# Fitting an antibody to a mixed-charge surface on NusA

How does a protein grip a surface where acids, bases and leucines sit side by side? A charge that suits one residue may repel its neighbour, and covering a hydrophobic patch may strip water from a polar group that then needs a new partner. A helical surface of NusA, a probable transcription termination protein from Halococcus morrhuae, poses this problem for an antibody Fv.

Target sequence: MRVTLSDTALRHIALFEDVTGASAVDCLVDDDRVCFLVATGEMSDAIGPDGTTVEQVEERLDKRVSLVENADTAELFVANALAPAVVHNVTISENASTVAYAEVDRADTGVAIGRDGETIETARRLAERQFDIDDIELA

Starting antibody: VH: EVQLVQSGAEVKKPGSSVKVSCKASGGTFSRYAIGWVRQAPGQGLEWMGGIIPIYGRADYAQKFQGRVTITADESTTTAYMELSGLTSDDTAVYYCARDYYGSGFDYWGQGTTVTVSS VL: EIVLTQSPDFQSVTPKEKVTITCRASQRIGSYLHWYQQKPDQPPKLLIKYASQSISGVPSRFSGSGSGTDFTLTINGLEAEDAGTYYCHQSYSLPWTFGPGTKVDIK

Predicted complex (target, then binder):
């Protein structure tokens, strides 16, 4: 396993997996929200019909839940972390630091940032943990 | 089928120690916590502590901190609970039980009766 | 440490009737609440996990509800073999704790 999970994250993952039948490979826990990094190909199980399965997870955690689909490459991973924003391309620059440049559809810039920057900050945290990416810039 | 088999009943004198074993079979051992729960005669259930074998670190209820040691041996799929400084208040049935990251104790050992008498 | 309380302490119930047992947590615990049945001289048996999730092999007359601080176990149509003591258990934070138990007898 590439990342270290806290006791709280492990407990939340177990609850998530029991409710959804999907696997989580990472979990970010904040005071009022939790983000699960869902195993590739398992997003529909995690979300459920009309979002009812992920809503059950939210009710049981008593926290807001967001989901990001895992990916094998940094480029696809960054695009997934910014979903549902339309990402046309991701370029990884490895100079003094490793930065992912995401070309987001102009109409979706606000979606990619998210309320109070939550989506972009979550994406940055996951990308750093999984791929050692230092930052994500919207182009 | 998952099975937890505990060591036999013990009669102990005050001030001594007891070590109870819990042999797991029929399932994955290393990633499931083994918890220890005791029940005094006519009383309820009391969580003492637990261990996740692959991580090796045990957690204890504060009431038992310093008196209880919980260990696991992956090669024999056996967990152990040792309680020292026994008093008559420690007379109870001691259970081991399996848990996956707080999802509830799904399999229980048969229990080990420990009687502390002078 | 999270304290769980249960109500009632004891119920004597006619077969086929509904049994309701409540568990209250001293703080919010989401749905990290589990229910067990214990018959005399036997280890406890898991009935419901995460407040309301069913367990394979447990009769459908057992159901759970609630989240946060207030939780309910319901036996809808009590059978003679259901006599025993019922415990709630929280796994929200260490140390894990149990409720004091609710004894259910058959009238």

All structures and binding outcomes here are computed, and none comes from an experiment. Antibody residues carry H: or L: for the heavy or light chain and are numbered sequentially along each chain, while target residues have no prefix. Each variant is built on the current lead, initially the starting antibody, which has no reliable predicted placement on NusA.

## H:A33W and H:Y55L

Q: What happens when alanine in CDR-H1 grows to tryptophan and tyrosine in CDR-H2 becomes leucine? Neither original residue has an assignable contact.

A: The pair is predicted to be neutral. The antibody's placement stays uncertain, and neither change is kept.

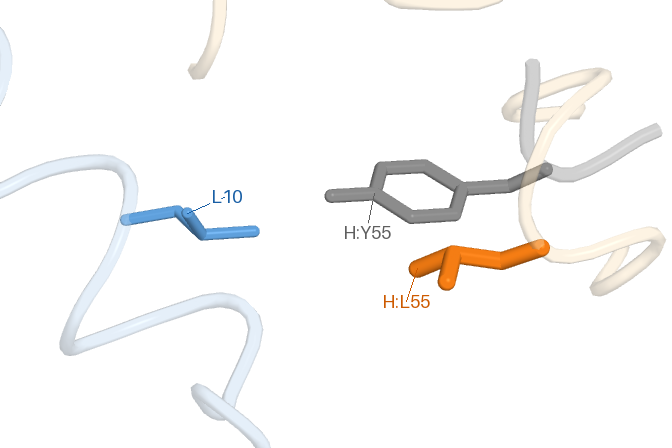
H:Y55L is shown with target L10, with the old side chain gray, the new one orange and the target blue. The close-ups each come from a single predicted structure, whose polar contacts are dashed; the text counts only contacts that most of the models share.

## H:Y55L and L:Q53E

Q: Suppose the same leucine comes with an acid in CDR-L2, replacing a glutamine whose partners are unknown?

A: Predicted binding is just as poor, so the current lead stays. No partner can be identified for the added charge.

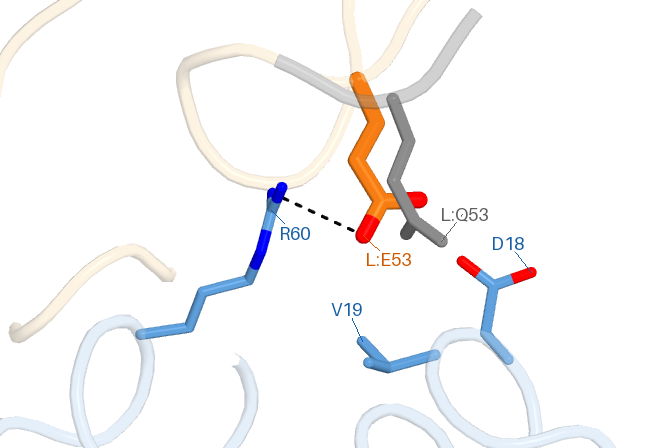
L:Q53E appears with target D18, V19 and R60.

## H:Y55L and L:Y92F

Q: What if H:Y55L accompanies removal of the hydroxyl from a CDR-L3 tyrosine, also without defined contacts?

A: This too is predicted to be neutral and is set aside. No dependable complex emerges.

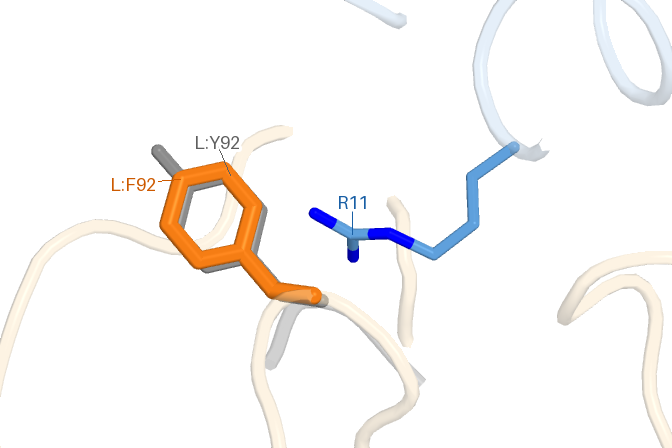
L:Y92F is drawn with target R11.

## H:Y55L and H:Y100F

Q: How does H:Y55L fare if the hydroxyl comes off a CDR-H3 tyrosine instead, its role equally unresolved?

A: The prediction does not move, and the current lead remains. Without a settled pose, we learn little about this hydroxyl.

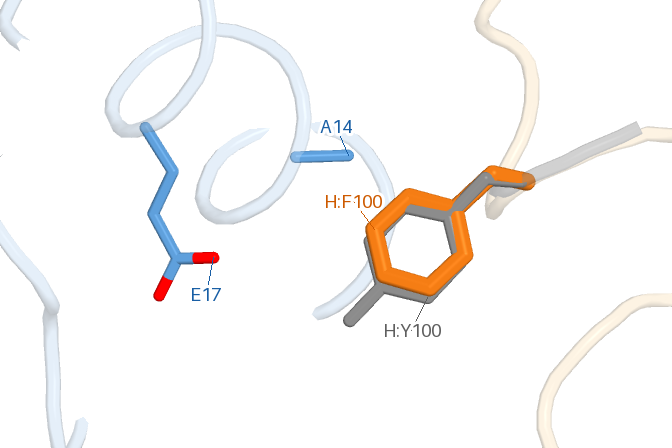
H:Y100F is shown with target A14 and E17.

## H:Y55W

Q: What does a larger aromatic ring do on its own at H:Y55, whose contacts remain undefined?

A: Tryptophan is predicted to make no difference and is dropped. Extra ring surface here leaves the docking uncertain.

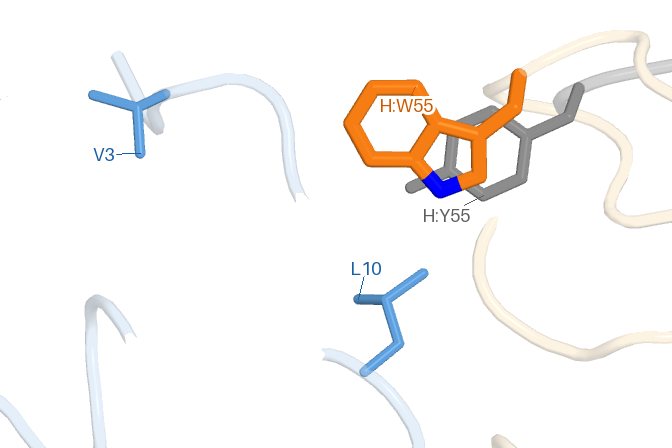
H:Y55W appears with target V3 and L10.

## H:Y55L and L:L94H

Q: What about pairing H:Y55L with a polar histidine in CDR-L3, replacing a leucine with no established partner?

A: The pair is predicted to be tolerated, with binding about as poor as before. This variant becomes the current lead and both changes carry forward, although no reliable contacts suggest a real gain.

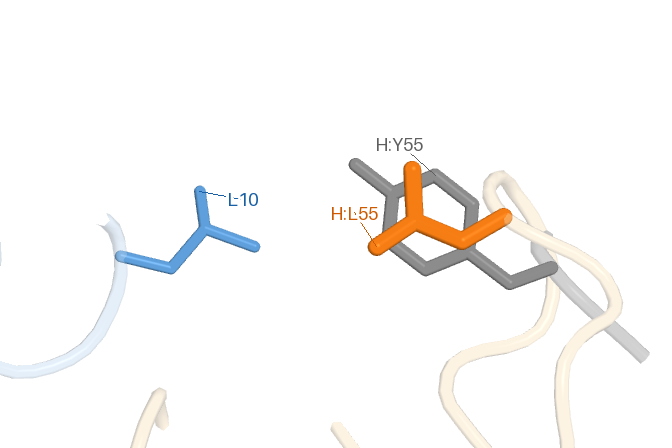
H:Y55L is drawn with target L10.

## L:Y92W and L:H94L

Q: With CDR-L3's contacts still unknown, what follows from enlarging its tyrosine to tryptophan and restoring its leucine?

A: The predicted effect is neutral, and the placement remains doubtful. Neither change is adopted.

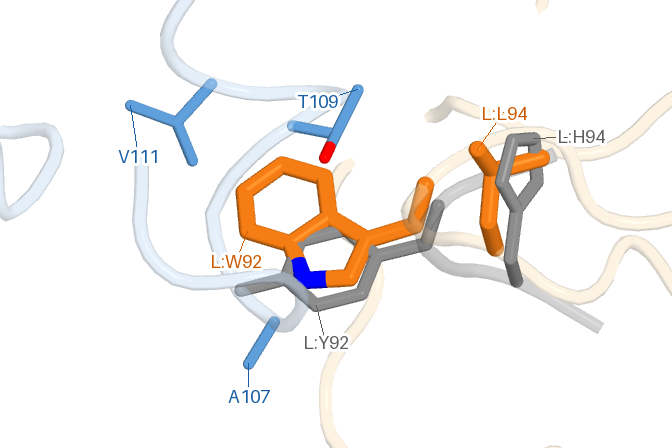
L:Y92W and L:H94L are shown with target A107, T109 and V111, the old antibody superimposed on the new pose.

## H:G50H and L:H94L

Q: H:G50 in CDR-H2 has no side chain and no assigned contact. What if it becomes histidine while L:H94 reverts to leucine?

A: Modelled binding stays equally poor, with no trustworthy interface to interpret. The current lead is unchanged.

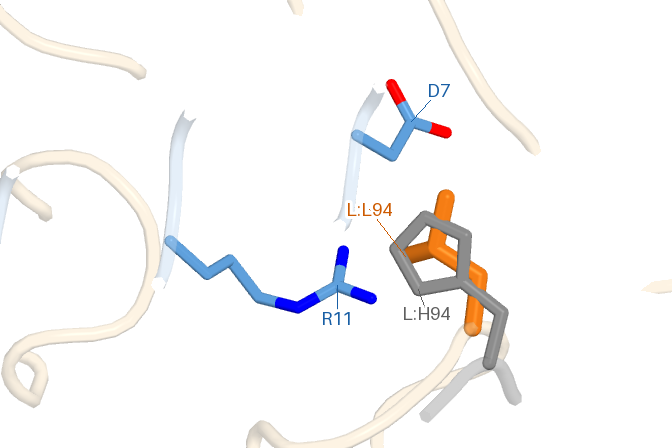
L:H94L, from the variant containing H:G50H, appears with target D7 and R11.

## H:G50F and L:H94L

Q: And if that glycine becomes a nonpolar phenylalanine, alongside the same reversion?

A: This combination is also predicted to be neutral and is not kept. The antibody still finds no convincing orientation.

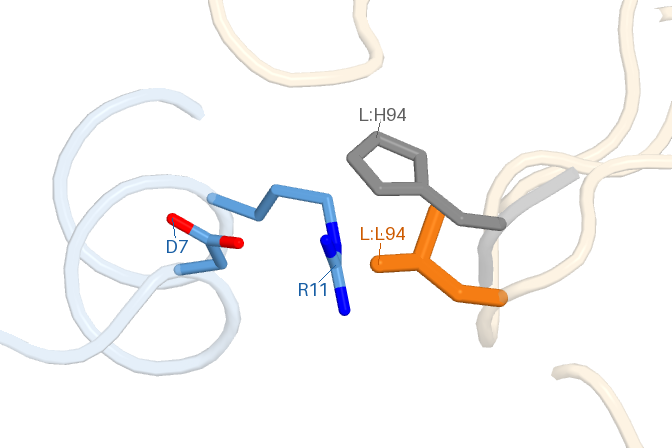
L:H94L, from the variant containing H:G50F, appears with target D7 and R11.

## H:A33Y and L:H94L

Q: What if the reversion comes with tyrosine in CDR-H1, replacing the alanine whose surroundings are unresolved?

A: No gain or loss is predicted, and no contacts can be trusted. The current lead stands.

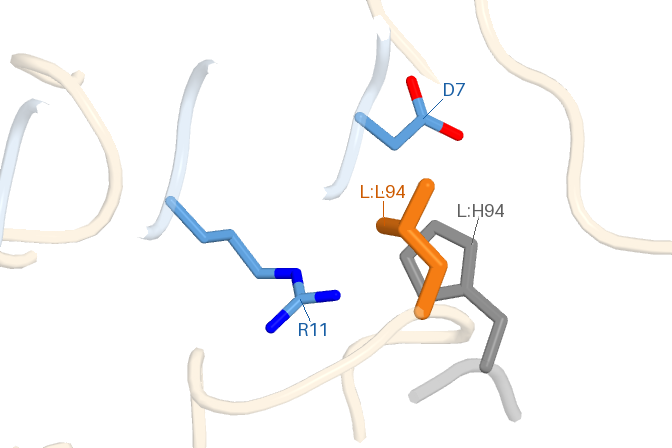
L:H94L, from the variant containing H:A33Y, appears with target D7 and R11.

## H:G50Y, L:S93D and L:W96Y

Q: Now the CDR-H2 glycine becomes tyrosine, while CDR-L3 trades serine for aspartate and tryptophan for tyrosine. None of the old residues has a defined partner. What do you expect?

A: The trio is predicted to be strongly advantageous, and this variant becomes the current lead. A definite interface appears: H:Y50 hydrogen-bonds to target D7, L:D93 forms a salt bridge with R11, and L:Y96 rests against R11.

Arginine offers both a positive charge and a broad surface, so an acid and an aromatic ring plausibly suit it together. The hydroxyl may distinguish H:Y50 from the earlier histidine and phenylalanine, but those came with different companion changes, so no single change earns the credit.

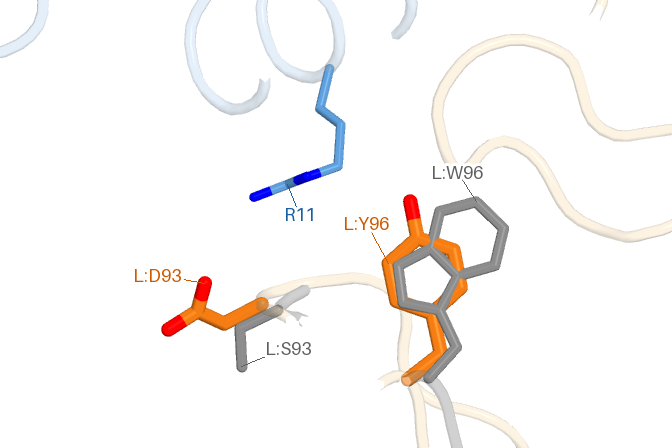
L:S93D and L:W96Y are shown with target R11.

## H:Y50K, L:S31Q, L:Y32V and L:Q53H

Q: H:Y50 hydrogen-bonds to D7, and L:Q53 to D18. In CDR-L1, L:S31 lies against R60, their backbones hydrogen-bonded. L:Y32 hydrogen-bonds to H12 and the R11 backbone while nestling against H12, L15 and L61. What happens when all four are replaced?

A: The result is predicted to be severely damaging, and the current lead stays. The defined pose disappears. Valine lacks the reach and hydroxyl of L:Y32, a plausible cause, though any of the other changes could contribute.

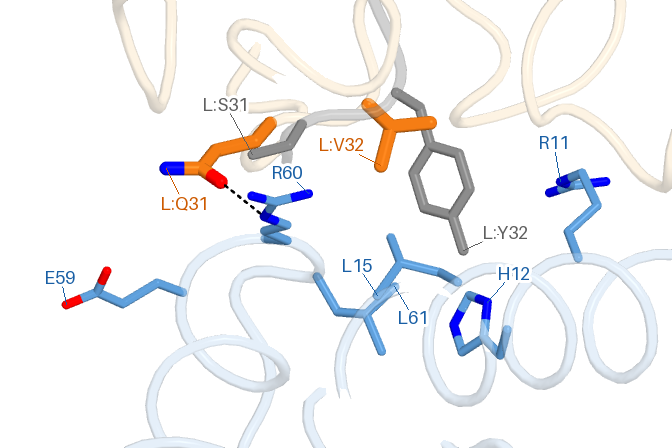
L:Y32V and L:S31Q are drawn with target R11, H12, L15, E59, R60 and L61.

## L:Y32Q, L:K49W and L:S52Y

Q: Here L:Y32, with those same contacts, becomes glutamine. Framework residue L:K49, salt-bridged to D18, becomes tryptophan, and L:S52 in CDR-L2, which grazes R60, becomes tyrosine. How does this fare?

A: These changes are predicted to be highly damaging and are discarded. The antibody again loses its reliable placement. Both variants that remove L:Y32 suffer, suggesting that it matters, but the lost lysine charge or two bulky new rings could also be responsible.

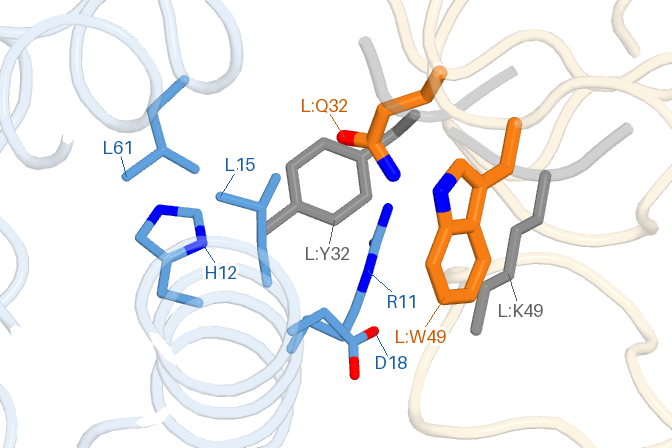
L:Y32Q and L:K49W appear with target R11, H12, L15, D18 and L61.

## H:A33N, H:D59Y, L:S52D, L:H89Q and L:H94T

Q: H:D59 in CDR-H2 sits near another acid, target D7. L:S52 brushes R60, while L:H94 leans on D7 and hydrogen-bonds to R11. H:A33 in CDR-H1 and L:H89 in CDR-L3 make no persistent target contact. What comes of changing all five?

A: Together they are predicted to be strongly advantageous, and all five enter the current lead. H:Y59 now lies against D7, and L:D52 forms a salt bridge with R60. L:T94 only skims D7 and R11, while H:N33 and L:Q89 have no lasting target contact.

Other contacts shift too. H:Y50 moves its hydrogen bond from D7 to R11, H:I52 meets D7, and H:L55 settles against L10. H:R57 loses its salt bridge with D7 and its hydrogen bond to the L5 backbone. Relieving repulsion at D7 and pairing R60 probably outweigh the losses, although the individual contributions cannot be separated.

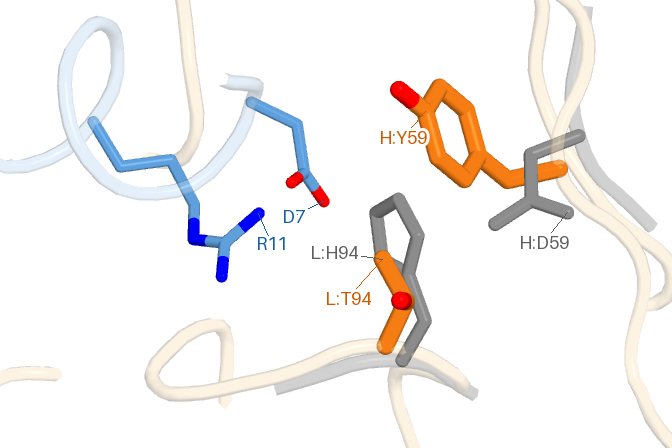
L:H94T and H:D59Y are shown with target D7 and R11.

## L:Q53D and L:D93K

Q: L:Q53 hydrogen-bonds to D18, and L:D93 is salt-bridged to R11. What if the first becomes acidic and the second basic?

A: The pair is predicted to be damaging, so the current lead is retained. L:D53 gains a salt bridge with R60 but sits close to the like-charged D18, and L:K93 makes only glancing contact with R11. H:I54 gains contact with L10, while L:Y50 loses its backbone hydrogen bond to R60. Repulsion at D18 and the lost R11 bridge likely cost more than the new contacts return.

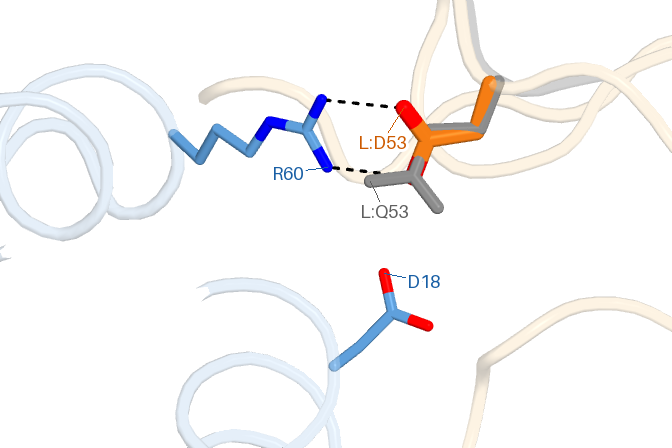
L:Q53D is drawn with target D18 and R60.

## The resulting antibody

The best design overall is the variant that introduces H:A33N, H:D59Y, L:S52D, L:H89Q and L:H94T, inheriting H:G50Y, H:Y55L, L:S93D and L:W96Y. It is predicted to bind far better than the start, through a confidently modelled interface.

Final sequence: VH: EVQLVQSGAEVKKPGSSVKVSCKASGGTFSRYNIGWVRQAPGQGLEWMGYIIPILGRAYYAQKFQGRVTITADESTTTAYMELSGLTSDDTAVYYCARDYYGSGFDYWGQGTTVTVSS VL: EIVLTQSPDFQSVTPKEKVTITCRASQRIGSYLHWYQQKPDQPPKLLIKYADQSISGVPSRFSGSGSGTDFTLTINGLEAEDAGTYYCQQSYDTPYTFGPGTKVDIK

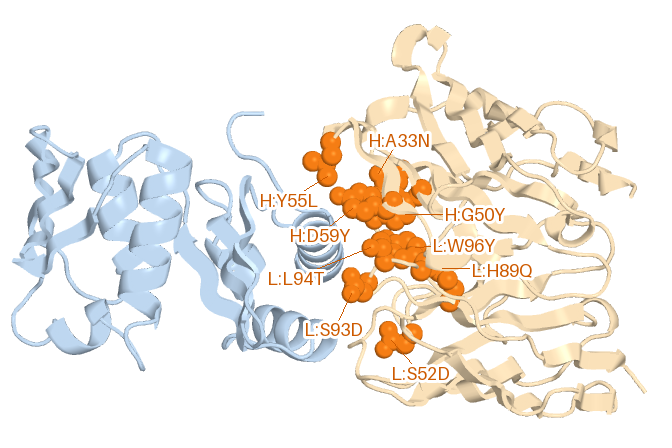
The whole final complex shows NusA in pale blue and the antibody in pale orange, with side chains that differ from the start as orange spheres.

## What NusA wants from a binder

The predictions favor charges matched residue by residue: acids at L:D93 and L:D52 for target R11 and R60, and bases at L:K49 and L:R28 for D18 and D62. Target R11 is a hub, also receiving hydrogen bonds from H:Y50 and the backbones of L:S91 and L:Y92, with L:Y96 alongside.

They also favor tyrosines where polar and nonpolar surfaces meet. L:Y32 spans R11, H12, L15 and L61, L:Y50 covers L15 and D18, and H:Y59 lies against D7. Hydrophobic contact comes from H:L55 and H:Y101 at L10, H:Y100 at A14, and H:I54 at M1.

The modelled results argue against acids beside D7 or D18, a base facing R11, and giving up the ring of L:Y32. Because these lessons come from grouped changes, they support the overall pattern more firmly than any single substitution.